Q: The target is a bacterial JAB domain-containing protein.

Target sequence: MPHHLTREAASRSRGQTAGSGSARVPSTRVHVSESALDRIRAAAILSHPLETGGILVGVHTSQHPWVTHAVEVRTVERGHTAYRLPAGVTRRTVRQLRDLDPRVGYLGDWHSHPMDVPASATDRLTTVTTAVRTMQPTMLLIARRVEDKYAINLHMARGVKLRKCDIILAGDLPTHSTESYHTHG

Starting minibinder: MSLREEFEKLFKLLERIAAKFAKLYEDDEDDFDEEDDFIDDFLDKVEKKMGKNPSKEFKKDKKKIKKIKKNIKKILKKLR

A: All structures and effects on binding here are computed predictions, plausible but not measured.

Q: What does F11L+F32D+D36V do, in the binder's first helix and the loop after it?

A: Predicted affinity rises sharply, and all three replacements carry forward. The binder shifts, and V36 forms a backbone hydrogen bond with target L162, where aspartate only grazed V160 and K161. L11 trades target T129 for V132 while keeping R133, and D32 comes within reach of target K164. Binder E8 and E15 gain salt bridges to target R133. No single replacement can take the credit.

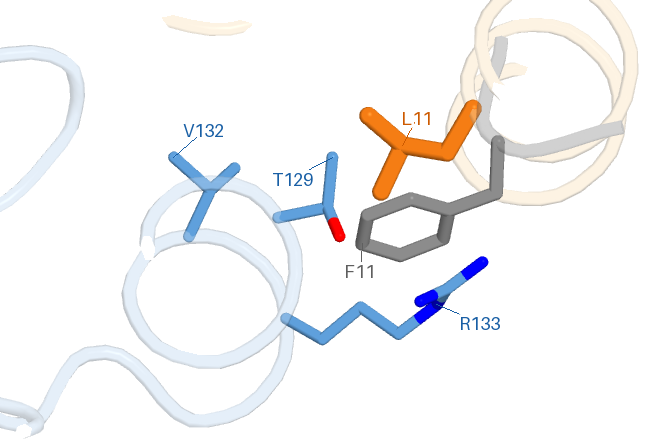
F11L beside target T129, V132 and R133, with the old side chain gray, the new one orange and target residues blue. Each close-up shows one of several predicted models, with close polar atoms joined by dashes; only those that persist from model to model count as bonds in the text.

Q: What about E34W in the loop?

A: It scores far below the best design so far. Like glutamate, tryptophan only brushes target L162 and R163, while binder L11 loses its contact with target R133. A bulky ring probably suits this basic patch less well than an acid.

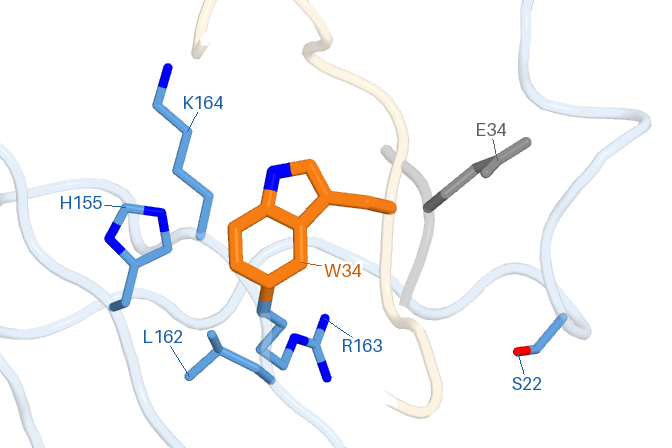
E34W near target L162, R163 and K164.

Q: And K73L, in the third helix?

A: This is expected to be a stronger binder, so L73 stays. Lysine had no lasting contact, whereas leucine lightly touches target V160. Binder K69 also reaches that valine and L76 meets target M135, though some first-helix contacts go. The benefit may come from settling this helix against nonpolar surface.

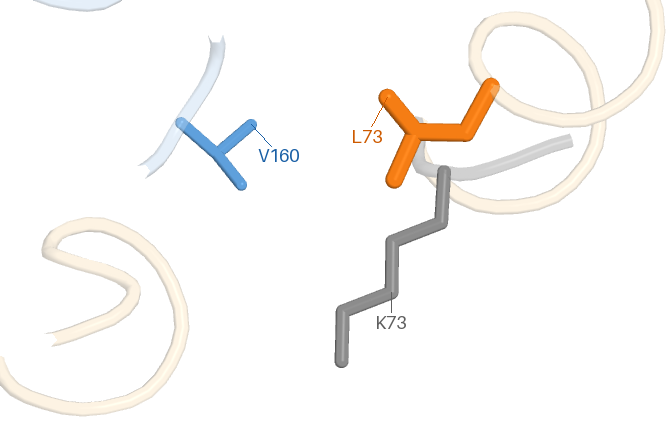
K73L beside target V160.

Q: How does the loop take Y25R+V36K+D37H?

A: Predicted affinity is much lower, and the binder cannot be placed reliably. Previously Y25 lay against target A121, V36 bonded to L162 and D37 rested on V160. Added positive charge may be unwelcome on a target face rich in arginine and lysine.

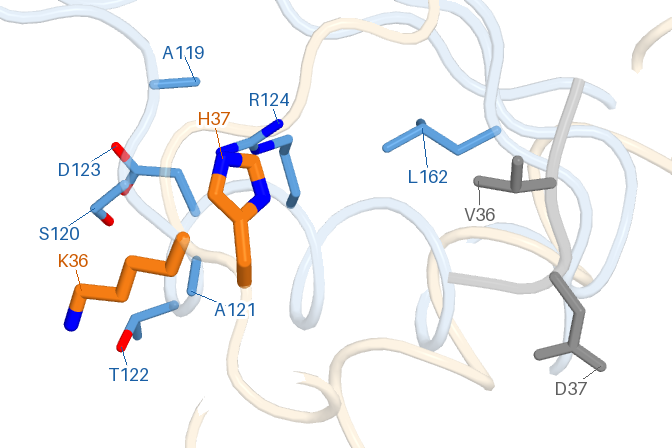
D37H and V36K overlaid on the earlier pose, with target A121, R124 and L162 among the residues drawn.

Q: What happens with L76P in the third helix?

A: It is predicted to be harmful. Proline loses leucine's contact with target M135, although binder K77 now reaches that residue. Proline also tends to disrupt helices, which may add to the cost.

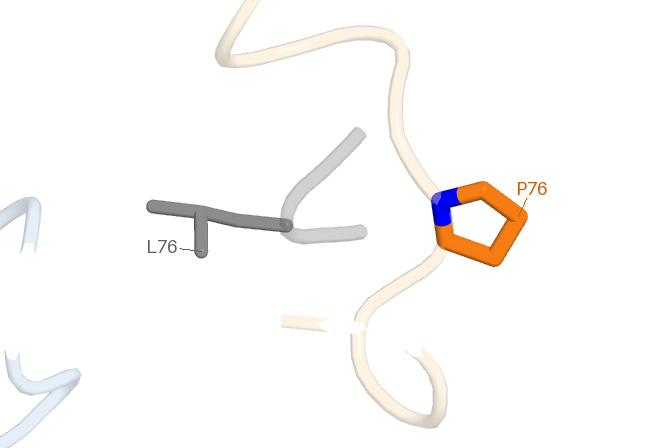
L76P, with no target residue close enough to draw.

Q: And D37K alone, in the loop?

A: Predicted affinity falls steeply. Aspartate sat against target V160, but with lysine no dependable binding arrangement emerges. Reversing the charge near target K161 plausibly causes repulsion.

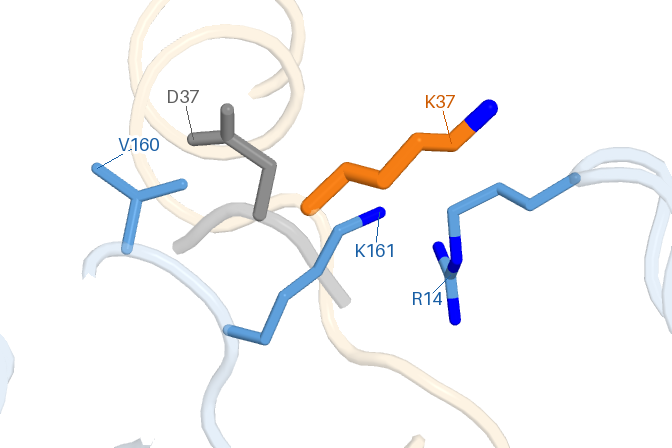
D37K overlaid on the earlier pose, near target R14, V160 and K161.

Q: What does the nearby E35Y do?

A: It is expected to make a much weaker binder, with an uncertain position on the target. Glutamate lay against target K161 and R163, and tyrosine lacks the negative charge that presumably suits this pair.

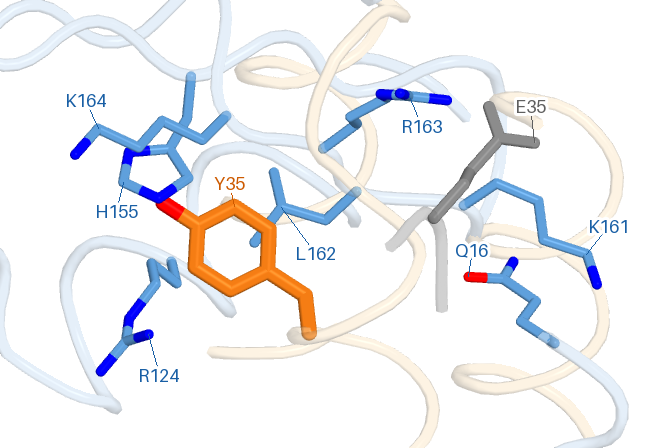
E35Y overlaid on the earlier pose, near target K161, L162 and R163.

Q: How does V36Y fare, one position along?

A: It scores far below the best design so far. The backbone hydrogen bond to target L162 survives, and the ring adds contact with that leucine, so the contacts do not explain the drop. The loop may need a compact side chain here.

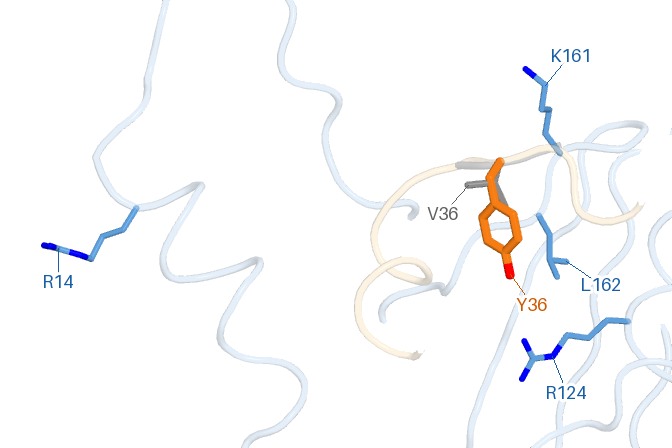
V36Y near target R14, R124, K161 and L162.

Q: What about D37P in the same loop?

A: This replacement is predicted to be very harmful. Where aspartate met target V160, there is now no trustworthy complex to inspect. Like lysine, proline removes the acid, and it may also distort the backbone between binder V36 and F38, which both hydrogen-bond to the target.

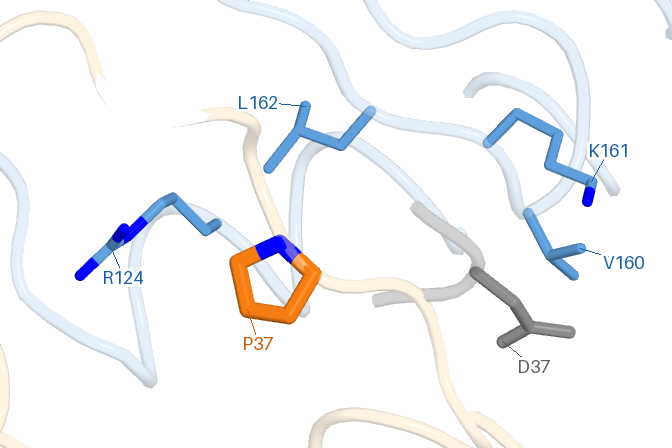
D37P overlaid on the earlier pose, near target V160, K161 and L162.

Q: And I39F, in the second helix?

A: Predicted affinity is far lower. Isoleucine rested on target V128, and phenylalanine reaches L125 and V160 as well. However, the binder shifts, and its F7, F42 and K69 lose target R133, L125 and V160 respectively. Despite gains elsewhere, the larger ring seems to upset the overall fit.

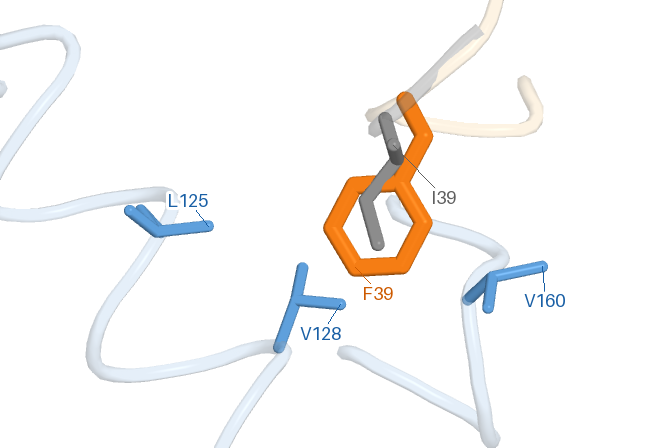
I39F against target L125, V128 and V160.

Q: What comes of L11M+D32F+R80M, spanning the first helix, loop and C-terminus?

A: Predicted affinity falls a long way, and the binder's placement becomes unreliable. L11 had skimmed target T129 and R133, D32 had skimmed K164, and binder R80 had no steady partner. Losing a loop acid may matter, but this round cannot separate the replacements.

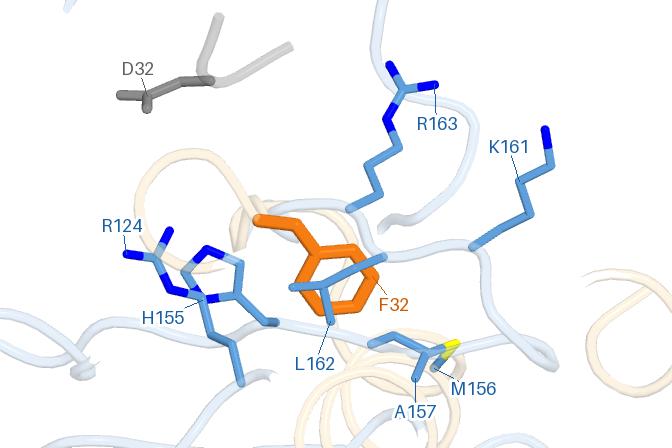
D32F overlaid on the earlier pose, near target H155, K161, L162 and R163.

Q: How about D31Q in the loop?

A: It is expected to be a weaker binder. Neither side chain holds a target contact, yet the binder moves, losing the V36 bond to target L162 and the Y25 and F38 contacts with target A121. Aspartate may help indirectly, through loop shape or overall charge.

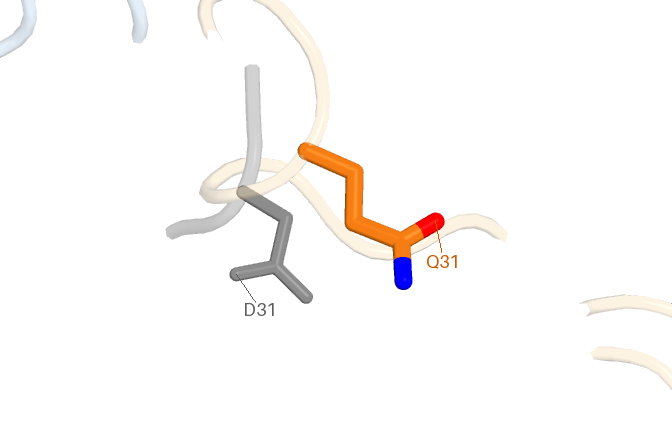
D31Q, with no target residue near enough to show.

Q: What does F7L do in the first helix?

A: Predicted affinity rises, and L7 is kept. Phenylalanine leaned on target T129 and R133, while leucine sits on V132. Binder R4 gains a hydrogen bond to the target R133 backbone, E8 meets that arginine, and L11 reaches target V132. Some second-helix contacts go, but the smaller side chain may let the first helix seat better.

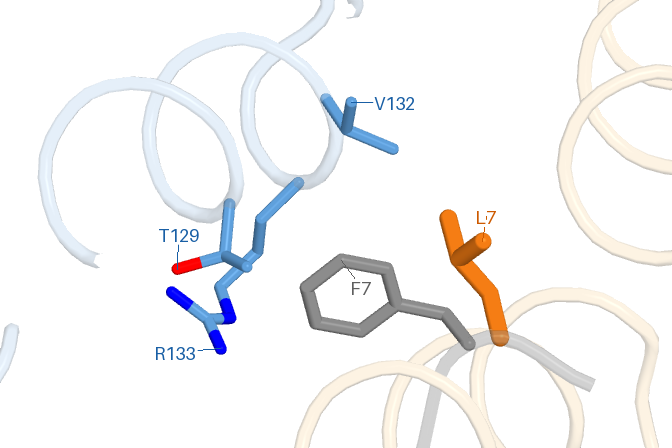
F7L beside target T129, V132 and R133.

Q: And Y25E+E35D+L73Y, across the loop and third helix?

A: The combination scores below the best design so far. D35 forms salt bridges with target K161 and R163, which glutamate lay against, and Y73 engages target V160 more fully than leucine. But E25 gives up tyrosine's contacts with target A121 and R124, and binder D27 loses its salt bridge to that arginine. Those losses may outweigh the gains.

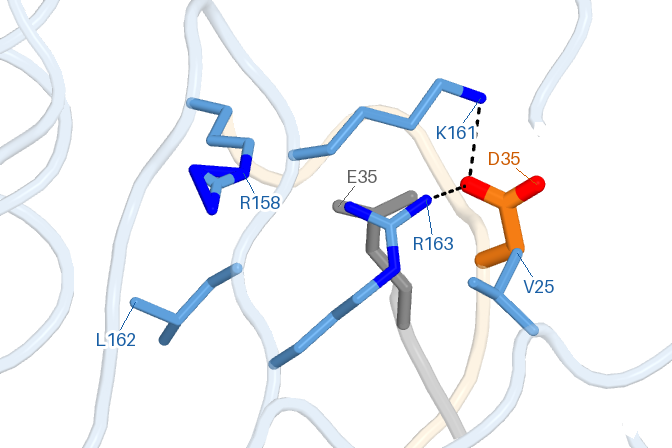
E35D near target V25, K161 and R163.

Q: What about A22L+I39R+L73V, one in each helix?

A: Together they are predicted to be very harmful. L22 fits more closely against target A121 and T122 than alanine, but R39 only grazes target V160, where isoleucine sat firmly. Position 73 stays in light contact with that valine, and the binder shifts. Arginine may be too long and polar for position 39, though its effect is not isolated.

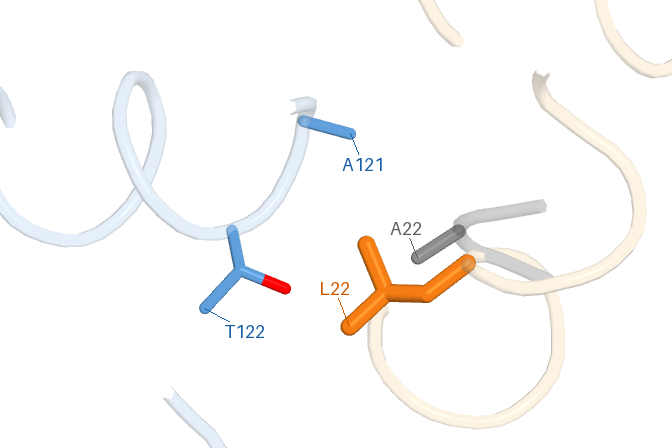
A22L beside target A121 and T122.

Q: How does D33E+E35D+L76R fare, in the loop and third helix?

A: Predicted affinity is much lower. E33 loses aspartate's salt bridge to target R24 and backbone hydrogen bond to R163, and D35 keeps only faint contact with target K161 and R163. R76 leaves target V132 and M135, a nonpolar patch likely better suited to leucine. Any of these could contribute.

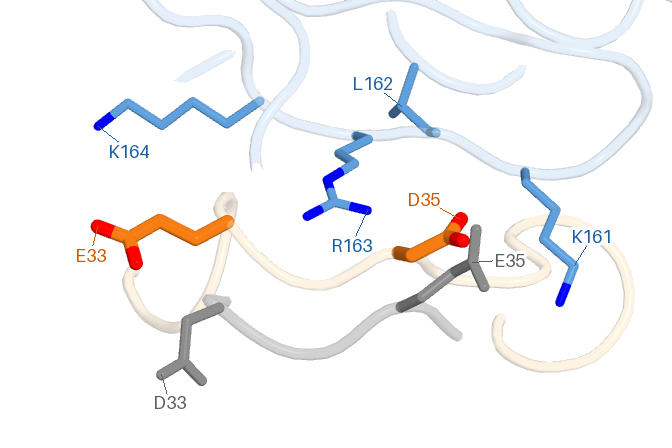
D33E and E35D near target K161, L162, R163 and K164.

Q: Which design is best overall?

A: The one carrying F7L+F11L+F32D+D36V+K73L. It is expected to be a much stronger binder than the start, and its interface is predicted with confidence.

Final sequence: MSLREELEKLLKLLERIAAKFAKLYEDDEDDDDEEVDFIDDFLDKVEKKMGKNPSKEFKKDKKKIKKIKKNILKILKKLR

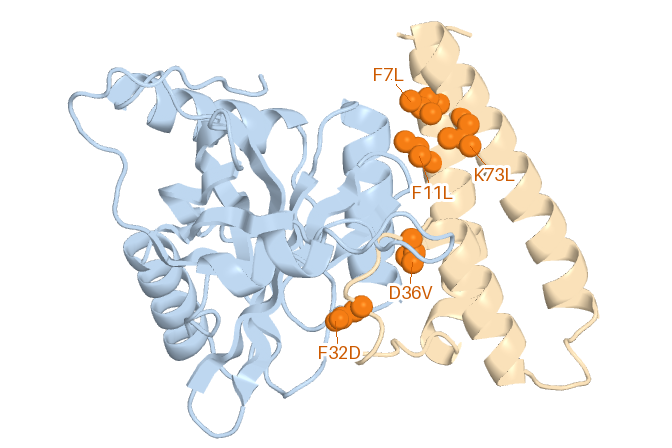
The final complex, with the target pale blue, the binder pale orange and side chains that differ from the start as orange spheres.

Q: What does this target want from a binder?

A: The predictions favor moderately sized nonpolar side chains along the target helix from L125 to R133 and at neighboring M135, supplied by binder leucines 7, 11, 14, 76 and 79. Binder F38 lies among target R124, L125, V128 and L162, while Y25 and F42 cover target A121. Near target V160, isoleucine suits binder position 39 and leucine position 73.

They also favor backbone hydrogen bonds from binder V36 and F38 to target L162 and V160, supported by an acidic loop. Binder D27, E29 and D33 pair with target R124, R144 and R24, while E35 and D37 lie against target K161.

The predictions argue against aromatic rings at binder positions 34 to 36 and 39, added positive charge around 37, proline at 37 or 76, and removing loop acids, even D31, which has no steady partner. Extra local contact does not by itself raise predicted affinity.